The target is the acyl carrier protein from Desulfovibrio.

Target sequence: MKSLTHAAALEAVKAIVADIFECDPASLHETTRLMTDLPCESVDLLEISIRLGQACHIAVDDETAFLRSVRLWAADGPQALAAACPHLPEARREEIRLQVSASPALSPLSLGDLAHYATYAAAQG

Starting nanobody sequence, numbered sequentially along the chain: QLQLVESGGGLVQAGGSMRLSCAASRNVPLIILGWHRQAPGKQRELVAKIVDDYTRYADSVKGRFTISRDNTKNTVYLQMNSLKVEDTAVYYCAAVTRESYSPYWGQGTQVTVSS

The two are predicted to dock like this:
Amino acid sequence: MKSLTHAAALEAVKAIVADIFECDPASLHETTRLMTDLPCESVDLLEISIRLGQACHIAVDDETAFLRSVRLWAADGPQALAAACPHLPEARREEIRLQVSASPALSPLSLGDLAHYATYAAAQG
Amino acid sequence: QLQLVESGGGLVQAGGSMRLSCAASRNVPLIILGWHRQAPGKQRELVAKIVDDYTRYADSVKGRFTISRDNTKNTVYLQMNSLKVEDTAVYYCAAVTRESYSPYWGQGTQVTVSS
Repeated sequence: MKSLTHAAALEAVKAIVADIFECDPASLHETTRLMTDLPCESVDLLEISIRLGQACHIAVDDETAFLRSVRLWAADGPQALAAACPHLPEARREEIRLQVSASPALSPLSLGDLAHYATYAAAQG
Repeated sequence: QLQLVESGGGLVQAGGSMRLSCAASRNVPLIILGWHRQAPGKQRELVAKIVDDYTRYADSVKGRFTISRDNTKNTVYLQMNSLKVEDTAVYYCAAVTRESYSPYWGQGTQVTVSS
């Protein structure tokens, strides 16, 4: 219906995350990792999902948006990762594959990834 | 416009208990509910929140405070046990509805814990 730019989506993500974690939105960046740079818990992911869906008028699929199976997708190869993450640019998917390989216990999920998801989901609806 | 009304604050001795209530002025679904507090000279901080079946508490209140909700009354509660002088603050109710992603805030209720 209406277009959603990456910049607008990122601003929405940053506003929501800054409110949840009580920090300055200016301290948040596209590359900020939600799970490792912030004290994120499951309740916070659910809140982000709800508020992002409301702000951007999208249905949020938590599996895709939060990269819940990224280790499996990366292990199955670049084509599997591309199929699971159609919202992410190819360069970002390759970066994720390398990040998962280097630090398998840590989520690579960034605020930019959420913004890409919101832009993609808005275009689908 | 949605209004949140806190009640239950007041004066209590250290070691005591107090229960705060917050009710919405309209019968609308409250999706995310929380309690925040602001002590003199400090920034407002999260005390507790509930989203669906998940809760989160500030480290300073874990084990002493319990957040709960009654969906039939559109009300959220904060049970505060083993109160300490440092719990003295104005307590604010916050809620997110299905139709608004910015929180609504109550006017606040004073909780004073005397030693």

Structures and outcomes alike are computational: prediction, rather than measurement, decides every verdict.

## Trial 1: Y101L and P103H

Problem: The Y101L, P103H variant and the starting design, our baseline, are predicted to bind the target about equally. True or false?

Solution: True, about equally, so the baseline stays. The starting design has no reliable placement on the target. In the variant's CDR3 loop, Leu101 rests against target Gln54 and Ala55, while His103 only grazes target Asp19 and Arg51. These contacts bring no clear advantage.

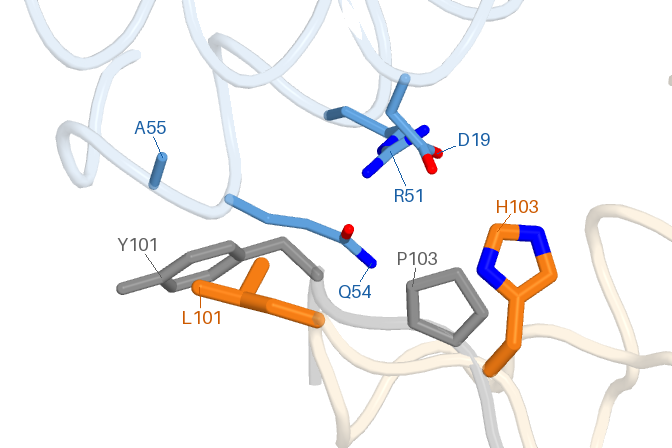
Y101L and P103H with target Asp19, Arg51, Gln54 and Ala55, showing old side chains in gray, new ones in orange and target residues in blue. Here and below, any dashes link polar atoms that lie close in one sampled model; the description keeps to bonds found in a majority of the models.

## Trial 2: R56K and P103L

Problem: Is the interaction with the target likely to be reinforced by R56K and P103L?

Solution: No, it is predicted to be undermined. The substitutions keep a positive charge in CDR2 and remove a rigid proline from CDR3. Neither design is placed with confidence, so contacts cannot explain the decline.

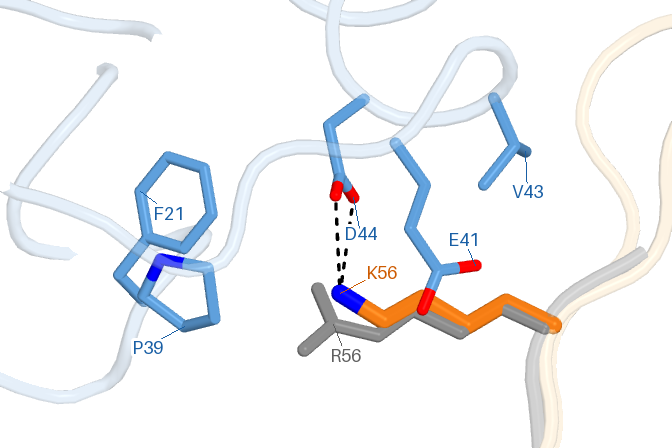
R56K with target Phe21, Pro39, Glu41, Val43 and Asp44.

## Trial 3: D52G, R56K and S100G

Problem: True or false: D52G, R56K and S100G would cost the binder some of its predicted binding.

Solution: True, predicted binding is lost. Glycines in CDR2 and CDR3 may make both loops floppier, but there is no dependable pose against which to check that idea.

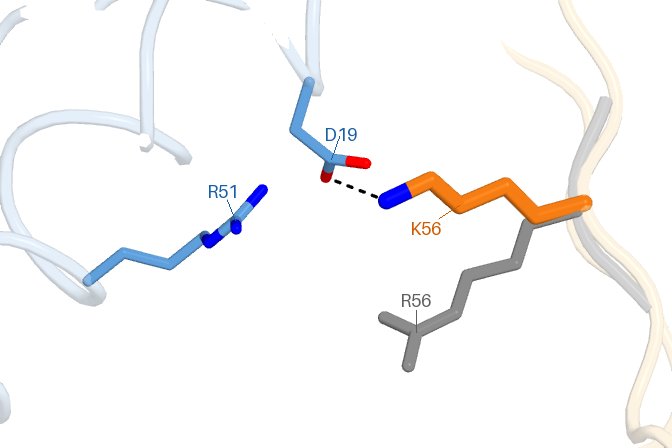
R56K with target Asp19 and Arg51, the old binder laid onto the new pose.

## Trial 4: V51E and T55W

Problem: Is V51E with T55W an upgrade over the baseline for binding?

Solution: No, it is a predicted downgrade. CDR2 trades a small hydrophobic side chain for an acid, and a threonine for a bulky aromatic. The pose remains uncertain, and either substitution could be responsible.

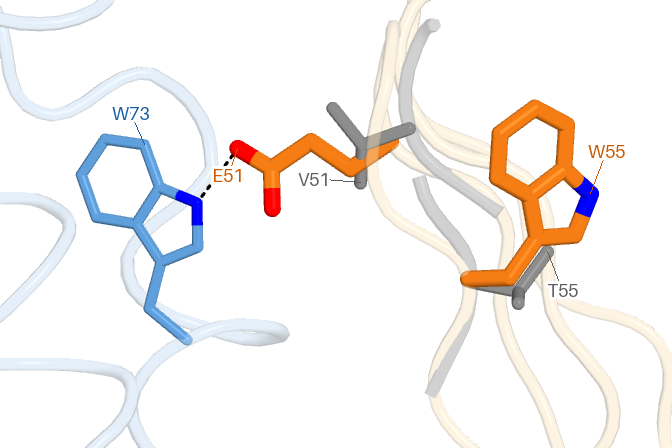
V51E and T55W with target Trp73, the old binder laid onto the new pose.

## Trial 5: I31P, R56G and S100T

Problem: The I31P, R56G, S100T variant and the baseline are expected to bind about equally. True or false?

Solution: False; the variant is predicted to bind worse. Proline restricts the CDR1 backbone, glycine removes a charged side chain from CDR2, and threonine adds a methyl group to CDR3. No trustworthy contacts show which change matters.

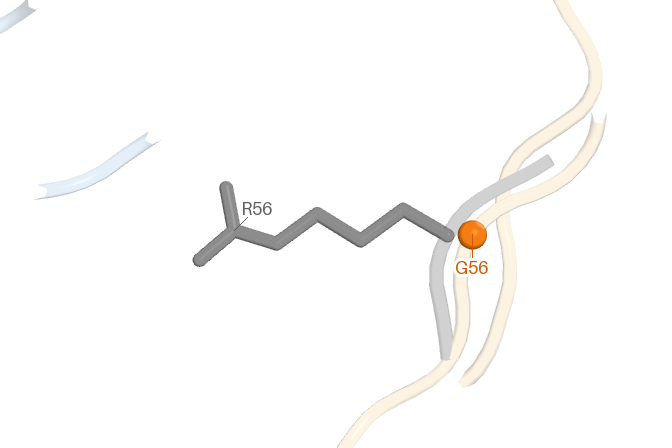
R56G, with the old binder laid onto the new pose and no target residue near enough to draw.

## Trial 6: I31L and V51Q

Problem: Are I31L and V51Q likely to reinforce the interaction?

Solution: No, they are predicted to undermine it. Leucine shifts a side-chain branch in CDR1, and glutamine makes a CDR2 position longer and more polar. Neither design settles convincingly on the target, leaving the cause open.

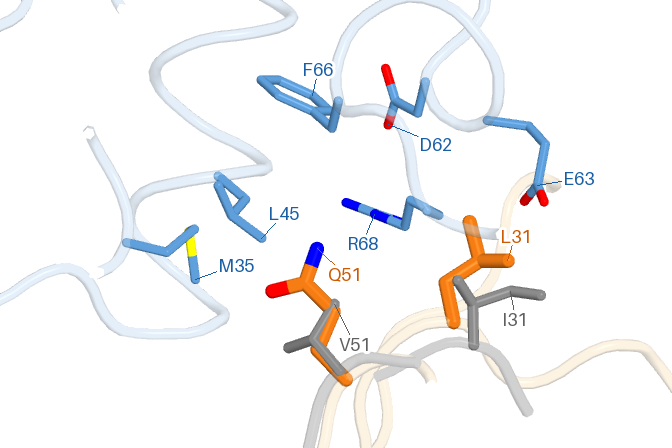
I31L and V51Q with target Met35, Leu45, Asp62, Glu63, Phe66 and Arg68, the old binder laid onto the new pose.

## Trial 7: K49N, T97S and R98A

Problem: True or false: K49N, T97S and R98A would cost some predicted binding.

Solution: True, modelled binding falls. CDR2 and CDR3 each lose a positive charge, which might matter against an acidic target, although no reliable contacts support that inference.

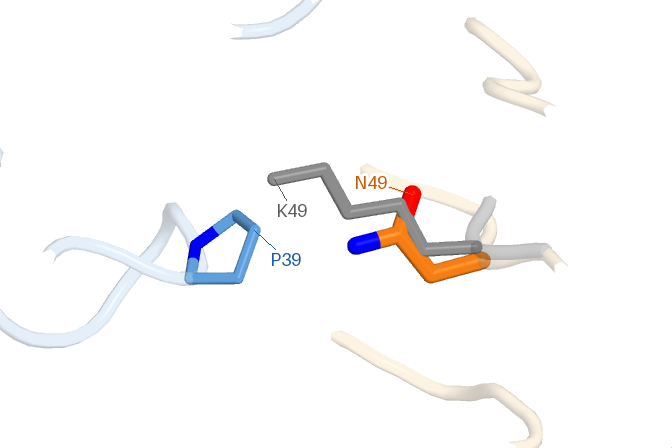
K49N with target Pro39, the old binder laid onto the new pose.

## Trial 8: K49W, T55W and R98T

Problem: Is the combination of K49W, T55W and R98T an upgrade for binding?

Solution: No, it is a computed downgrade, and the starting design remains the baseline. The same two positive charges disappear, this time as two large aromatics enter CDR2. The placement is still too uncertain to supply an explanation.

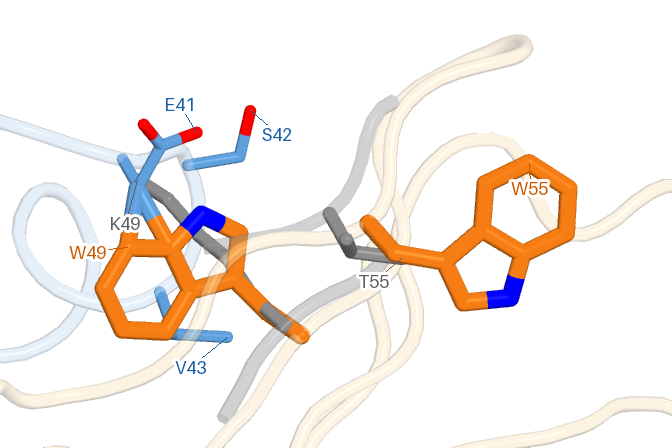
K49W and T55W with target Glu41, Ser42 and Val43, the old binder laid onto the new pose.

## Trial 9: V28I, Y54L and V96F

Problem: The V28I, Y54L, V96F variant and the baseline are expected to bind about equally. True or false?

Solution: False; the variant is predicted to bind far better and becomes the baseline. The previously unplaced binder now has a defined pose. Leu54 in CDR2 packs against target Ser42 and Val43, and Phe96 in CDR3 lies against target Arg51. Ile28 in CDR1 makes no consistent contact.

Leucine offers a compact hydrophobic partner for valine, while a phenyl ring can cover arginine's long stem or flat charged head. These two substitutions plausibly anchor the binder, though the trial isolates none of the three.

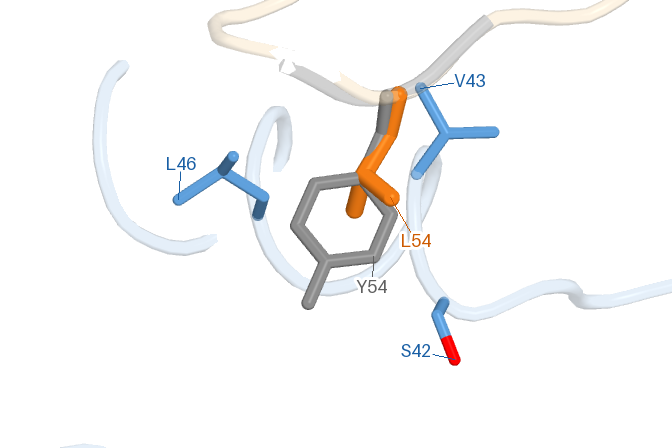
Y54L with target Ser42, Val43 and Leu46.

## Trial 10: L54T and F96D

Problem: Is the interaction likely to be reinforced by L54T and F96D?

Solution: No, it is predicted to be severely undermined. The baseline's Leu54 meets target Ser42 and Val43, and its Phe96 meets target Arg51, whereas the variant has no dependable pose. Aspartate might seem a natural partner for arginine, but both substitutions remove nonpolar surface, and any charge attraction apparently fails to compensate.

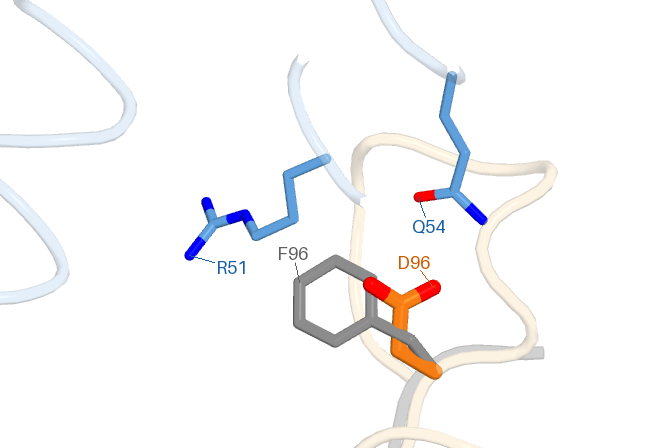
F96D with target Arg51 and Gln54, the variant laid onto the earlier design's pose.

## Trial 11: I32Y and F96W

Problem: True or false: I32Y and F96W would cost the binder some predicted binding.

Solution: True, and the predicted loss is large. In the baseline, Ile32 of CDR1 nestles against target Glu47, Ile50 and Arg51, sharing that arginine with binder Phe96. With both side chains enlarged, the pose becomes uncertain. Crowding against the target helix is a reasonable inference.

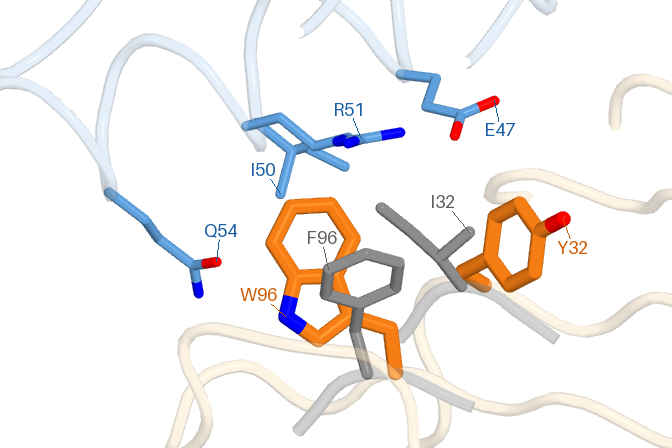
I32Y and F96W with target Glu47, Ile50, Arg51 and Gln54.

## Trial 12: P29I and F96Y

Problem: Is P29I with F96Y an upgrade over the baseline?

Solution: No, it is a steep downgrade in predicted binding, with no reliable placement. Binder Pro29 has no steady target contact but may help shape CDR1. Tyrosine adds a hydroxyl to the ring that lies against target Arg51, and burying an unpaired hydroxyl is costly. Either effect could account for the result.

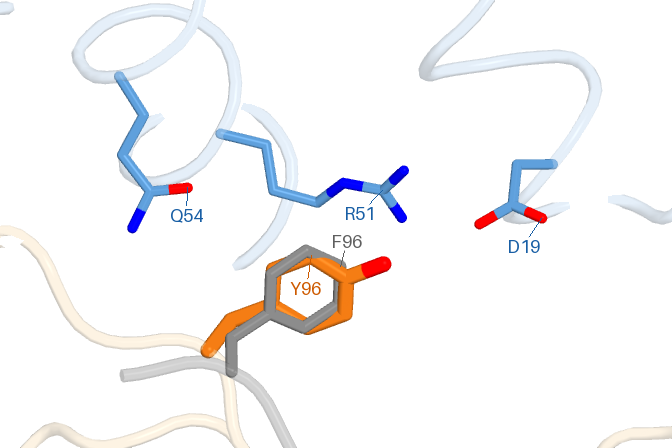
F96Y with target Asp19, Arg51 and Gln54.

## Trial 13: V51W, L54Y and T97D

Problem: The V51W, L54Y, T97D variant and the baseline are expected to bind about equally. True or false?

Solution: False; the variant is predicted to bind far worse and loses its defined pose. In the baseline, Val51 touches target Val43 and Leu46, Leu54 covers target Ser42 and Val43, and Thr97 makes a backbone hydrogen bond to target Gln54. Two aromatics may be too bulky for the patch around target Val43, though the new acid in CDR3 could also contribute.

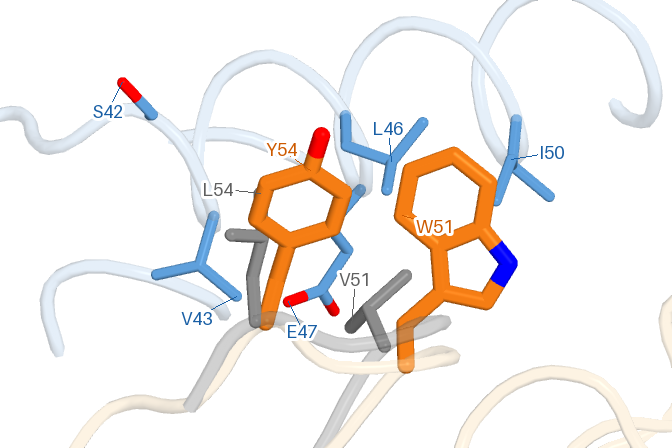
V51W and L54Y with target Ser42, Val43, Leu46, Glu47 and Ile50, the variant laid onto the earlier design's pose.

## Trial 14: V51L and T97P

Problem: Are V51L and T97P likely to reinforce the interaction?

Solution: No, they are predicted to weaken it greatly, and the pose becomes unreliable. Leucine is hydrophobic like binder Val51, but its extra length may fit poorly against target Val43 and Leu46. Proline lacks an amide hydrogen and constrains the backbone, so it could distort CDR3 where Thr97 bonds to target Gln54.

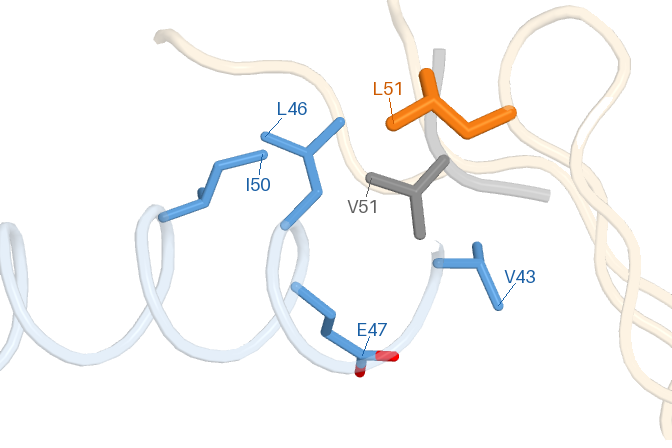
V51L with target Val43, Leu46, Glu47 and Ile50.

## Trial 15: L54T and F96Y

Problem: True or false: L54T and F96Y would cost some predicted binding.

Solution: True, modelled binding drops sharply. The side chains facing target Ser42, Val43 and Arg51 become more polar, and no convincing pose remains. Each substitution has now appeared in two much poorer variants, suggesting a preference for binder Leu54 and Phe96, although neither has been tested alone.

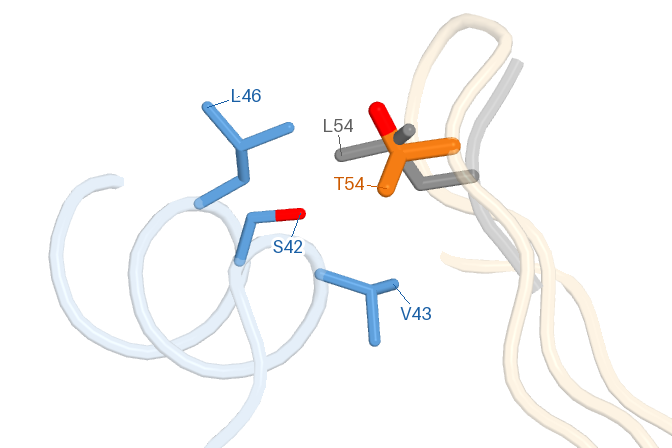
L54T with target Ser42, Val43 and Leu46.

## Trial 16: Y101G and P103F

Problem: Is Y101G with P103F an upgrade over the baseline for binding?

Solution: Yes, it is a large predicted upgrade, and both substitutions join the baseline. In CDR3, Tyr101 packs against target Gln54, which Gly101 only brushes. Pro103 has no lasting contact, whereas Phe103 reaches target Arg51, giving it a second aromatic partner.

The interface also shifts elsewhere. Binder Phe96 gains contact with target Ile50. Binder Lys49 exchanges packing against target Glu47 for packing against Val43 and adds a salt bridge to Asp44. Binder Thr97 and Arg98 lose their backbone hydrogen bonds to target Gln54. Moving the aromatic bulk along CDR3 may let the whole binder seat better, but the credit belongs to the pair.

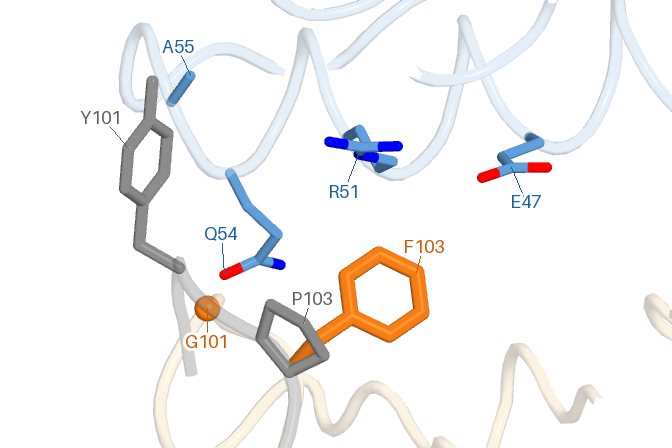
Y101G and P103F with target Glu47, Arg51, Gln54 and Ala55.

## Trial 17: K49A and R98K

Problem: The K49A, R98K variant and the baseline are expected to bind about equally. True or false?

Solution: False; the variant is predicted to bind far worse and cannot be placed reliably. Binder Lys49 lies against target Val43 and forms salt bridges with Asp44 and Glu47, which alanine cannot make. That loss is the likelier cause, but R98K also alters a side chain that rests on target Gln54.

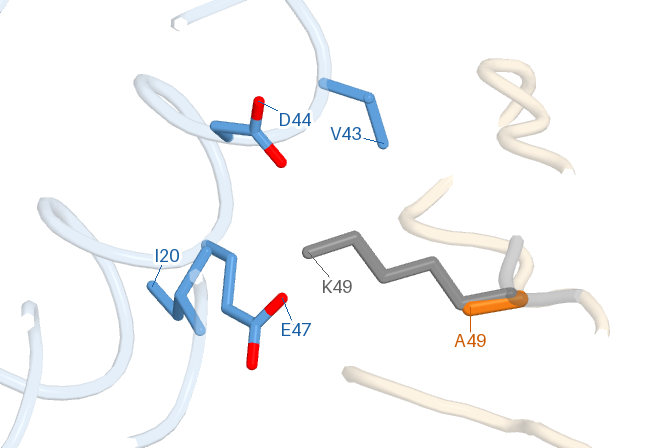
K49A with target Ile20, Val43, Asp44 and Glu47, the variant laid onto the earlier design's pose.

## Trial 18: K49E and R56Y

Problem: Is the interaction likely to be reinforced by K49E and R56Y?

Solution: No, it is predicted to be badly undermined, leaving no settled pose. Glutamate reverses the charge that pairs with target Asp44 and Glu47. Tyrosine replaces binder Arg56, which forms salt bridges with target Glu41 and Asp44 and packs against Val43 and Asp44. CDR2 probably turns from attracting this acidic patch to repelling it.

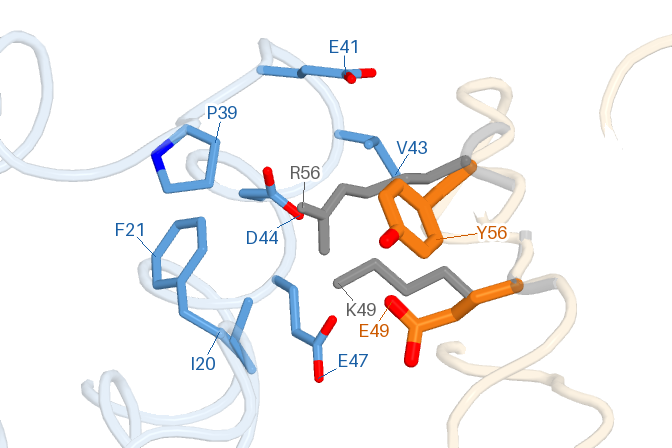
K49E and R56Y with target residues including Glu41, Val43, Asp44 and Glu47, the variant laid onto the earlier design's pose.

## Trial 19: I31L and G101S

Problem: True or false: I31L and G101S would cost the binder some predicted binding.

Solution: False; it gains predicted binding, and the variant becomes the baseline. Leu31 keeps the contact that Ile31 makes with target Ile50, while Ser101 packs against target Gln54, which glycine only skims. Binder Arg56 gains contact with target Phe21, and binder Arg98 trades packing against target Gln54 for a backbone hydrogen bond to it.

Serine may restore useful contact without tyrosine's bulk, though leucine's altered shape could also help. I31L appears in the poorer variant of trial 6 too, but with a different partner and baseline, so its own effect remains unknown.

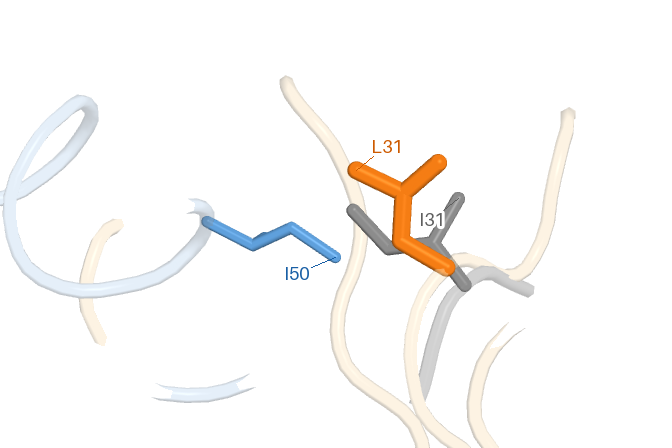
I31L with target Ile50.

## The resulting design

The best design overall comes from trial 19 and is predicted to bind far better than the start, with a confidently modelled interface. Relative to the start, it carries V28I, I31L, Y54L, V96F, Y101S and P103F.

Final sequence: QLQLVESGGGLVQAGGSMRLSCAASRNIPLLILGWHRQAPGKQRELVAKIVDDLTRYADSVKGRFTISRDNTKNTVYLQMNSLKVEDTAVYYCAAFTRESSSFYWGQGTQVTVSS

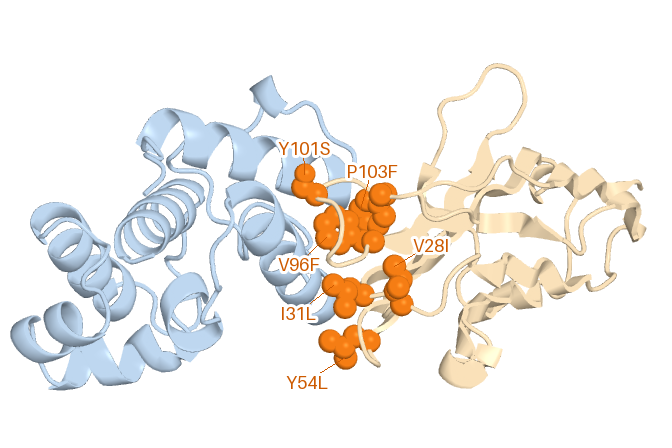
The whole final complex, with the target in pale blue, the binder in pale orange and side chains that differ from the start as orange spheres.

## What this target wants from a binder

The predictions favor a CDR2 that combines positive charge with compact hydrophobic side chains. Binder Lys49 pairs with target Asp44 and Glu47. Binder Arg56 also pairs with target Asp44, lies against Phe21 and Val43, and hydrogen-bonds to the backbone of Pro39. Binder Val51 and Leu54 together cover target Ser42, Val43 and Leu46. In the framework, the binder's own Leu46 adds a backbone hydrogen bond to target Glu22.

Around target Ile50 and Arg51, the predictions favor nonpolar packing, with aliphatic side chains at binder positions 31 and 32 and phenylalanines at 96 and 103. Target Gln54 is met by a small serine at binder position 101 and by backbone hydrogen bonds from binder Arg98 and Ser100.

Because every trial combines substitutions, preferences at single positions are inferences. With that limit, the predictions argue against removing the binder's positive charges at 49 and 56, enlarging 32 or 51, putting threonine or tyrosine at 54, forcing proline into 97, or replacing Phe96 with a charged, more polar or bulkier residue.